User: The target is a DNA-binding response regulator: MLILLVEDEERIAAFVSKGLQAEGYSCVRARDSGEALALARTEPIDLVVLDLVLPDGSGLDVLTALRGFKAGLPVLILTALDDVSSRVRGLDAGADDYLGKPFDFDELLARIRALLRRDQASGVELRAGTLRLDLREHAASSTSGRADLTVRESALLEYFLRHPNHVVTRTQISSGVWPYDSFSDSNVVDVYVGYLRRKVPWPADVRIETVRGAGYRLRVS

The starting minibinder is: DRREIERELFESYIRLIMYLLQAFGVDDDDDDDDGDGELSNEITRMIYRIVYRIYKEALREARRNQ

This is the structural model for those sequences.
Amino acid sequence: MLILLVEDEERIAAFVSKGLQAEGYSCVRARDSGEALALARTEPIDLVVLDLVLPDGSGLDVLTALRGFKAGLPVLILTALDDVSSRVRGLDAGADDYLGKPFDFDELLARIRALLRRDQASGVELRAGTLRLDLREHAASSTSGRADLTVRESALLEYFLRHPNHVVTRTQISSGVWPYDSFSDSNVVDVYVGYLRRKVPWPADVRIETVRGAGYRLRVS
Amino acid sequence: DRREIERELFESYIRLIMYLLQAFGVDDDDDDDDGDGELSNEITRMIYRIVYRIYKEALREARRNQ
């Protein structure tokens, strides 16, 4: 597992890298956005730890670029910009998780493990009707087409595919898909359901229904 | 200022870890040989665990003292 650490501050970078290496991860560091994008294009990066404040620009631009050519690459934001609007912007740009500085290393490690666990613990493919989800590639497909999903979009669709035809509450979804986040009272579930409705090539026999006052349901006819 | 105290504790925690890694010979100074990393990794994890306990206790005391 190769982690790209995008961090300008030497002491923080050394601290994170050494700790992750001791846990069996390989690390490569980028000091700025240009180096981060170059490494992400040329190296087999499995996860990115990304500071939003970089000397040559904004880490959000890096995130947006990564989503353009590696939509399924897990991205954890690790930054001192920890106000609500910065968190919302990071997640709206497609980050899979967000952790503020100062942070606990055990918490960072737990979040990295959770983001990486999806590719290793699950079977390769889930299905409902004619809809398929490739858990390794984070790709949804049907006779209507194919769409590449982010790690969190894939996790949300997986959650629905494991509970077909059952009404699931926003709290159940939040706990199952974002178990380590502190923003479980936000609209994140509704935002990501919207992303899935727009991105997934829904066949005629599968859809996500809103169940007014209760939550959502994956309807499989 | 509580934020400043907690930031200083975090920075001190990181400095202590880096010092101990160097003192035990497991720091970043060209352990570029990928070899015998198992013992070095075990020592590193132990240092992180021990110093983390010290840091958390200091943080709790700082928060209790306002």
């Amino acid at each position: 597992m190769l982690i790209l650490l995008v961090e300008d501050e030497e002491r923080i970078a050394a601290f994170v890298s050494k700790g992750l290496q001791a846990e069996g991860y390989s690390c490569v560091r980028a000091r700025d956005s240009g180096e981060a994008l170059a490494l992400a294009r040329t190296e087999p990066i499995d996860l990115v730890v990304l500071d939003l404040v970089l000397p040559d620009g904004s880490g959000l631009d890096v995130l947006t670029a990564l989503r353009g050519f590696k939509a399924g690459l897990p991205v954890l934001i690790l930054t001192a910009l920890d106000d609500v609007s910065s968190r919302v912007r990071g997640l709206d740009a497609g980050a899979d998780d967000y952790l503020g500085k100062p942070f606990d290393f055990d918490e960072l490690l737990a979040r990295i493990r959770a983001l990486l666990r999806r590719d290793q613990a699950s079977g390769v493919e889930l299905r409902a009707g004619t809809l398929r989800l490739d858990l390794r590639e984070h790709a949804a497909s049907s006779t209507s087409g194919r769409a590449d999903l982010t790690v969190r979009e894939s996790a949300l669709l997986e959650y629905f595919l494991r509970h077909p035809n059952h009404v699931v509450t926003r709290t159940q979804i939040s706990s199952g898909v974002w178990p380590y986040d502190s923003f479980s009272d936000s609209n994140v579930v509704d935002v990501y359901v919207g992303y899935l409705r727009r991105k997934v090539p829904w066949p005629a026999d599968v859809r996500i229904e809103t169940v007014r006052g209760a939550g959502y349901r994956l309807r499989v006819s | 200022d509580r934020r400043e105290i907690e930031r200083e504790l975090f920075e001190s925690y990181i400095r202590l870890i880096m010092y101990l890694l160097q003192a035990f010979g497991v720091d970043d100074d060209d352990d570029d040989d990928d070899g015998d990393g198992e013992l070095s990794n075990e020592i590193t994890r132990m240092i992180y665990r021990i110093v983390y306990r010290i840091y958390k206790e200091a943080l709790r005391e700082a928060r209790r003292n306002q």

All structures and binding effects here are computed predictions, not measurements.

Binder Phe10, in the first helix, rests against target Pro102 and Phe103. Does Phe10 to Arg weaken the predicted interaction?

Reply: Yes, it weakens it, so the starting design remains the running best. No reliable placement emerges, possibly because a charged side chain suits this nonpolar patch poorly.

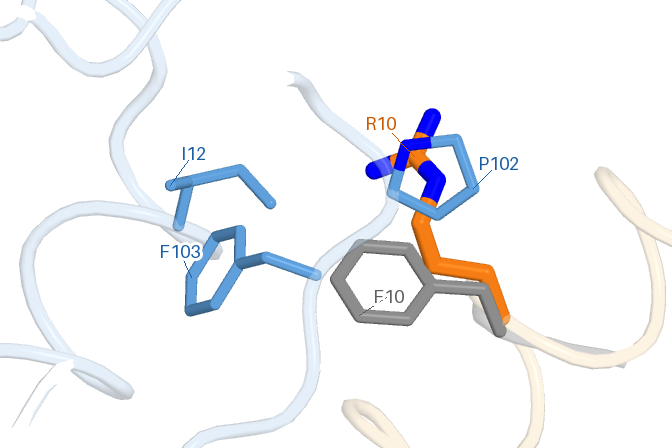
Phe10 to Arg on the earlier pose, with the old side chain gray, the new one orange, and target Ile12, Pro102 and Phe103 blue. The close-ups each come from a single predicted structure, whose polar contacts are dashed; only those that persist from model to model count as bonds in the text.

User: Binder Leu21 leans on target Lys18, which binder loop residue Asp28 grazes. With Leu21 to Tyr and Asp28 to Leu, does the modelled binder hold on as well?

Reply: No, it is predicted to hold on less well, and both are dropped. Its position is uncertain, so contacts cannot explain the loss.

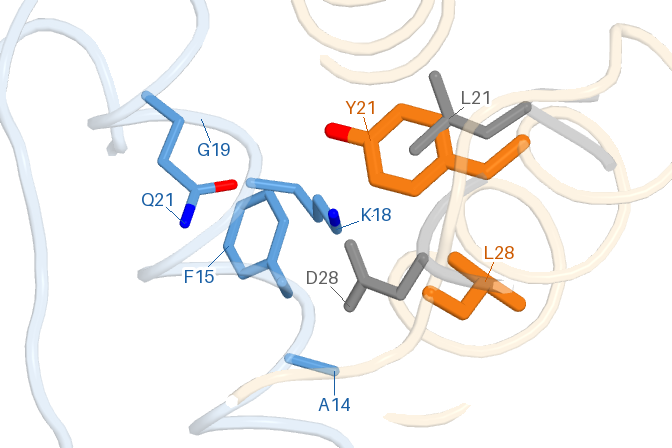
Leu21 to Tyr and Asp28 to Leu, with target Phe15, Lys18 and Gln21.

User: Binder Asp27 brushes target Lys18, while Lys56, in the binder's second helix, has no regular partner. Is predicted binding lower or higher after Asp27 to Glu and Lys56 to Arg?

Reply: Essentially the same, and neither is kept. Both preserve their charge and gain no contacts, which probably explains this.

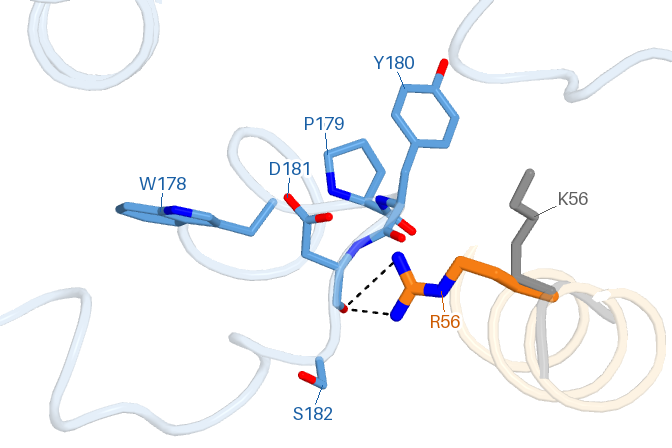
Lys56 to Arg, the old binder overlaid on the new pose, with target Trp178, Tyr180 and Asp181.

User: Binder Phe10 meets target Pro102 and Phe103, and binder Tyr52 hydrogen-bonds to target Asp104. Do Phe10 to Val and Tyr52 to Met favour or disfavour computed binding?

Reply: They disfavour it and are discarded. The candidate cannot be placed reliably. Valine may be too short for the patch, though either change could be responsible.

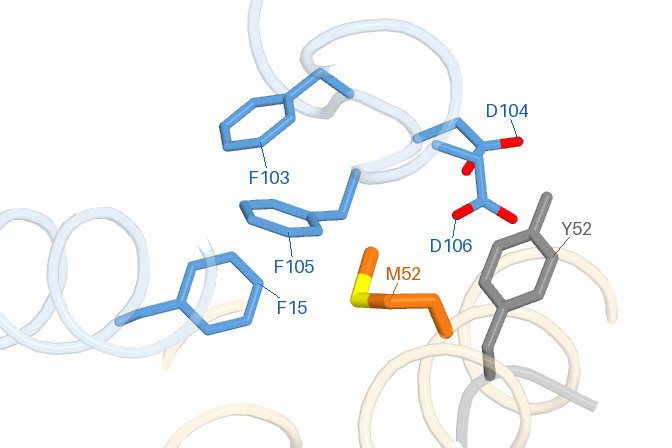
Tyr52 to Met, with target Asp104, Phe105 and Asp106.

User: How do Phe10 to Trp, at that same patch, and Asp28 to Gln, at the edge of target Lys18, affect the bound state?

Reply: It is predicted to be stabilised, and this candidate becomes the running best. Trp10 keeps the old contacts, reaches target Ile12 and Lys101, and hydrogen-bonds to the backbone of target Phe103. Gln28 still only grazes Lys18. The larger ring and its NH plausibly help, but the pair does not isolate them.

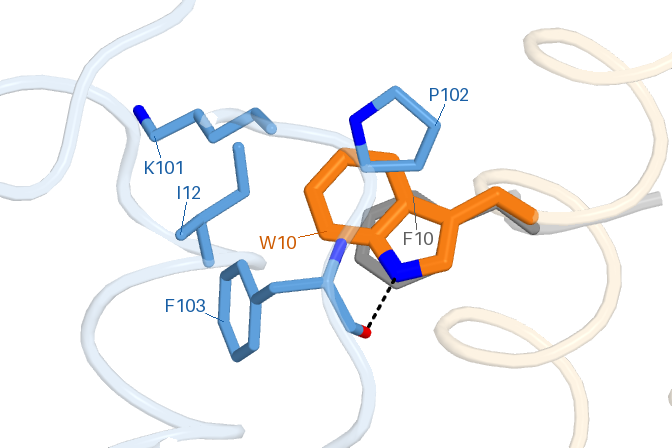
Phe10 to Trp, with target Ile12, Lys101, Pro102 and Phe103.

User: Binder Ile14, in the first helix, nestles against target Arg11 and Phe15. Does Ile14 to Tyr weaken the modelled interaction?

Reply: Yes, greatly, so Ile14 stays. No dependable arrangement emerges, and the bulky ring may crowd a space suited to a smaller aliphatic side chain.

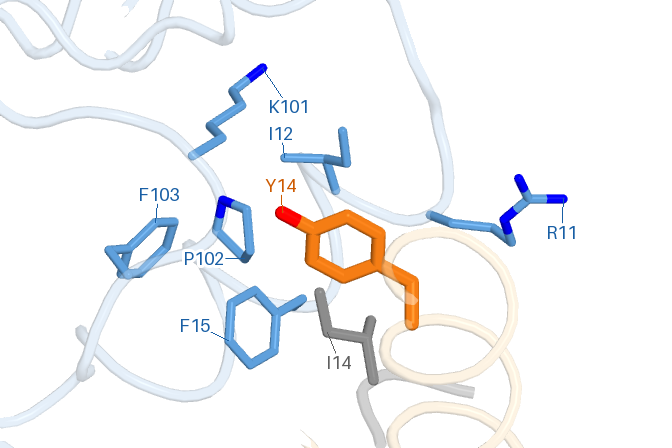
Ile14 to Tyr, with target Arg11, Ile12 and Phe15.

User: Binder Trp10 covers the patch around target Pro102, and binder Met18 touches target Ala14 and Phe15. With Trp10 to Leu and Met18 to Phe, is the predicted hold as good?

Reply: No, it is far poorer, and neither is kept. The binder's placement is unresolved. Losing the indole ring, crowding position 18, or both could be the cause.

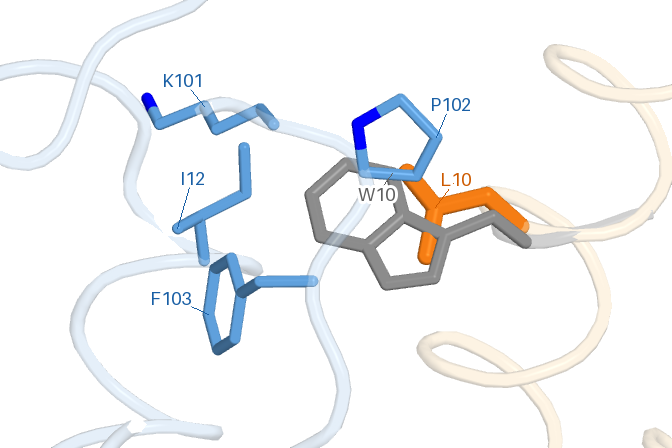
Trp10 to Leu on the earlier pose, with target Ile12, Pro102 and Phe103.

User: At those same contacts, is computed binding lower or higher after Trp10 to Phe and Met18 to Leu?

Reply: About the same, so the running best stands. Phe10 retains only target Pro102 and Phe103, while Leu18 touches target Arg11 and Ala14. Binder Glu11 also nears the like-charged target Glu9. Leucine might offset the smaller ring, but the contacts do not settle this.

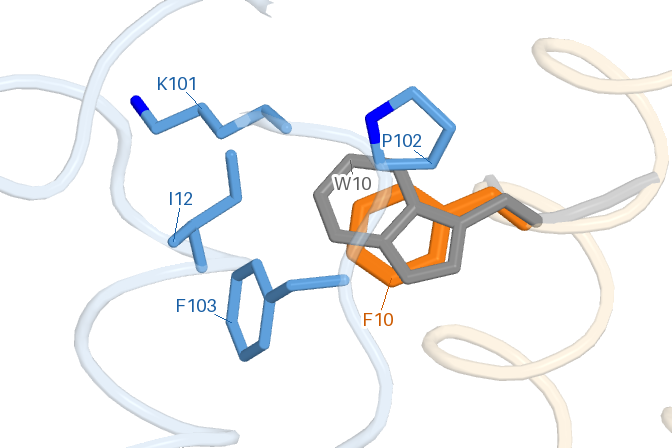
Trp10 to Phe, with target Ile12, Lys101, Pro102 and Phe103.

User: In the binder's second helix, Arg45 hydrogen-bonds to the backbone of target Ala22 and lies against target Glu23, while Tyr55 skims target Asp104. Do Arg45 to Glu and Tyr55 to His favour predicted binding?

Reply: They disfavour it and are dropped. Glu45 touches Ala22 without the hydrogen bond and puts negative charge beside Glu23, while His55 stays marginal. Repulsion is a plausible contributor, though not isolated.

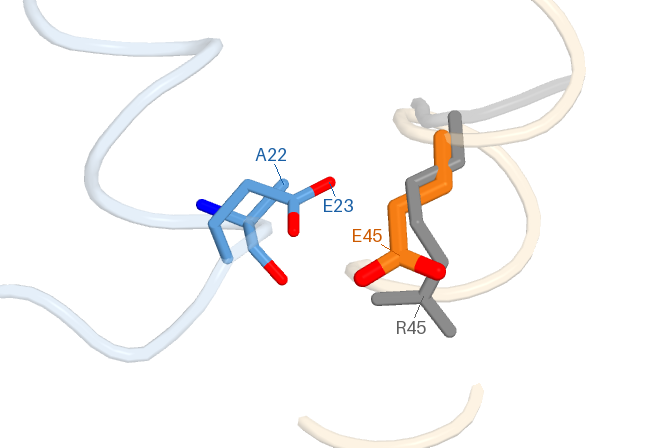
Arg45 to Glu, with target Ala22 and Glu23.

User: Binder loop residue Val26 lightly touches target Lys18, and binder Arg45 engages target Ala22 and Glu23. What do Val26 to Pro and Arg45 to Tyr do to the bound state?

Reply: It is strongly destabilised in the prediction, so neither carries forward. The new contacts are uncertain. Proline may constrain the loop, and tyrosine may fail to replace arginine's hydrogen bond.

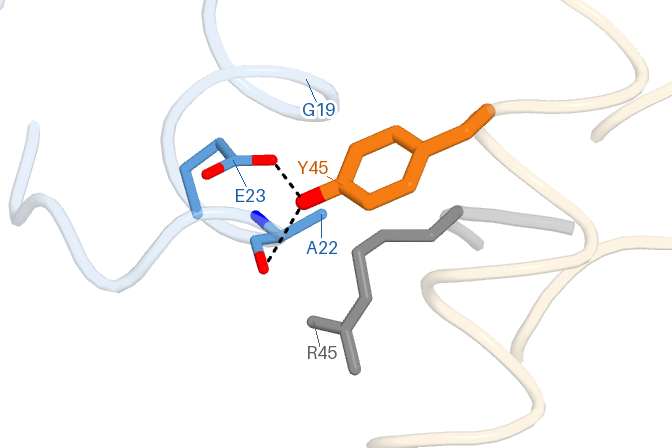
Arg45 to Tyr, with target Gly19, Ala22 and Glu23.

User: In the binder's second helix, Gly37 has no lasting contact, while Tyr48 sits against target Phe15, Gly19 and Phe105, hydrogen-bonding to the backbones of the first two. Do Gly37 to Arg and Tyr48 to Phe weaken the predicted interaction?

Reply: No, it tightens, making this the running best. Phe48 keeps the packing without the hydrogen bonds, and Arg37 finds no steady partner. The site may prefer a ring without a hydroxyl, or replacing glycine may firm up the helix.

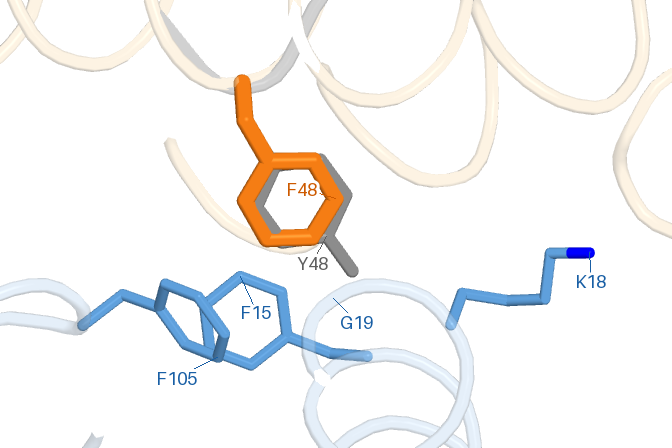
Tyr48 to Phe, the old binder overlaid on the new pose, with target Phe15, Gly19 and Phe105.

User: Binder Trp10 still spans target Ile12, Lys101, Pro102 and Phe103. With Trp10 to Phe alone, does the modelled binder hold on as well?

Reply: No, it is expected to hold on less well, so Trp10 stays. Phe10 loses Ile12, Lys101 and the bond to the Phe103 backbone. This isolates tryptophan's advantage, which probably comes from those contacts.

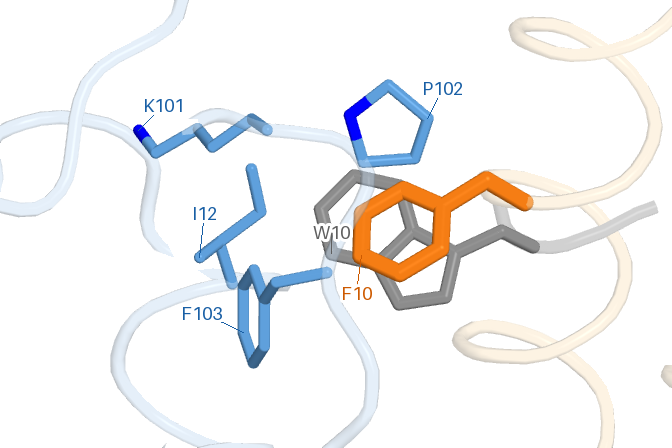
Trp10 to Phe, with target Ile12, Lys101, Pro102 and Phe103.

User: Binder Ile14 contacts target Arg11 and Phe15, and binder Val26 now hydrogen-bonds through its backbone to target Lys18. Is predicted binding lower or higher after Ile14 to Val and Val26 to Ser?

Reply: Lower, and both are discarded. Val14 keeps the same partners, but Ser26 loses steady contact. Thinner packing or a looser loop could account for it.

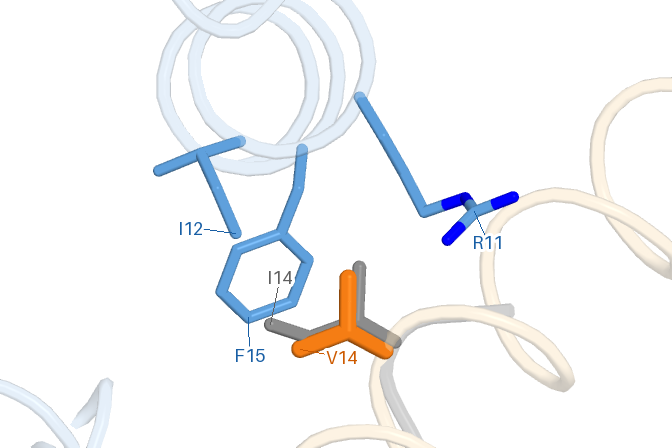
Ile14 to Val, with target Arg11, Ile12 and Phe15.

User: Binder Tyr52, in the second helix, rests on target Asp104. Does Tyr52 to Thr favour or disfavour computed binding?

Reply: It favours it and joins the running best. Thr52 still touches Asp104. Binder Tyr13 now reaches Asp104 too and hydrogen-bonds to the backbone of target Phe105, while binder Phe48 gains target Lys18. Binder Lys56 loses a salt bridge to Asp104. The smaller side chain may let its neighbours settle closer.

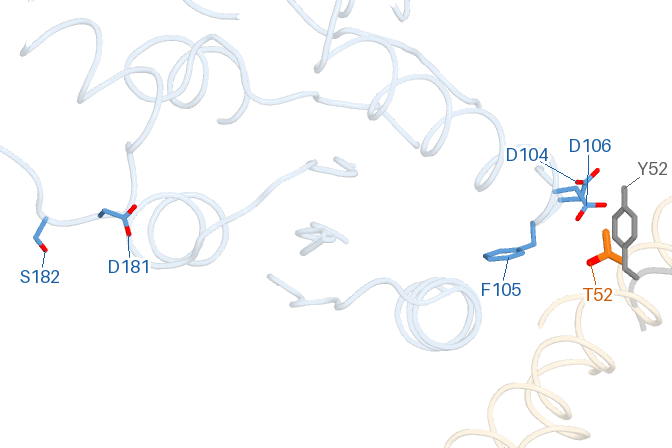
Tyr52 to Thr, with target Asp104, Phe105 and Asp106.

User: Binder Tyr13 also lies against target Phe15, and binder Arg45 still engages target Ala22 and Glu23. How do Tyr13 to Thr and Arg45 to Phe affect the bound state?

Reply: It is predicted to be greatly destabilised, and neither is kept. Thr13 loses steady contact, and Phe45 touches only Glu23. Binder Asn41 leaves Ala22, and binder Thr52 and Tyr55 leave target Asp104, although the Lys56 salt bridge returns. Losing both bonds to the target backbone may loosen the wider interface.

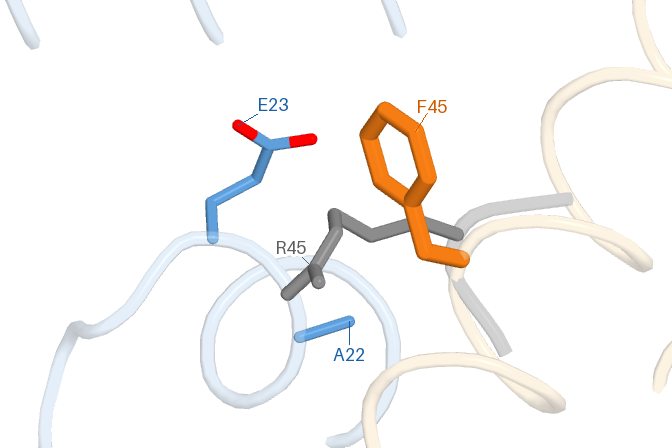
Arg45 to Phe, with target Ala22 and Glu23.

User: Binder Arg15 lies against the like-charged target Arg11, and binder Val26 bonds to target Lys18. Do Arg15 to Asp and Val26 to Leu weaken the predicted interaction?

Reply: No, it is essentially unaffected, and the running best stands. Asp15 forms a salt bridge with Arg11, but Leu26 only brushes Lys18. The gain and loss may cancel, or both may matter little.

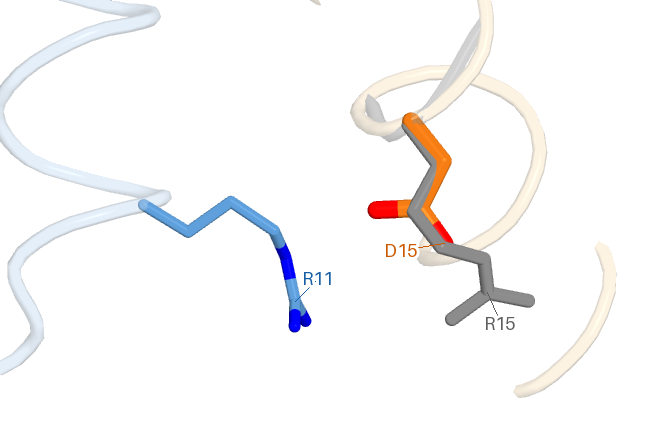
Arg15 to Asp, with target Arg11.

User: Which design is best overall?

Reply: The one carrying Phe10 to Trp, Asp28 to Gln, Gly37 to Arg, Tyr48 to Phe and Tyr52 to Thr. It is predicted to bind far better than the start, with a confidently modelled interface: DRREIERELWESYIRLIMYLLQAFGVDQDDDDDDGDRELSNEITRMIFRIVTRIYKEALREARRNQ

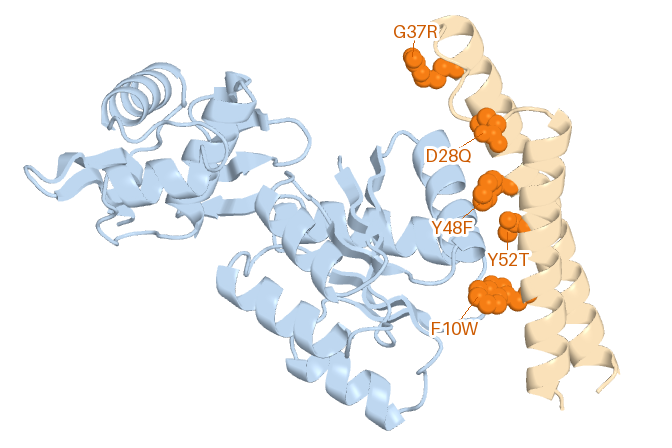
The final complex, target pale blue and binder pale orange, with changed side chains as orange spheres.

User: What does this target want from a binder?

Reply: The predictions favour nonpolar packing around target Phe15, flanked by hydrogen bonds to the target backbone. On the binder's first helix, that means tryptophan at 10 reaching target Phe103, tyrosine at 13 reaching target Phe105, and Ile14, Ile17 and Met18 against Phe15. Binder Leu21 and the Val26 backbone engage target Lys18.

On the second helix, they favour arginine at 45 beside target Ala22 and Glu23, an aromatic ring at 48 that needs no hydroxyl, and compact threonine at 52 by target Asp104.

They argue against arginine or smaller side chains at 10 and a bulky ring at 14. Shortening Tyr13 or making position 45 acidic or aromatic also looks unfavourable, though that evidence comes only from paired changes.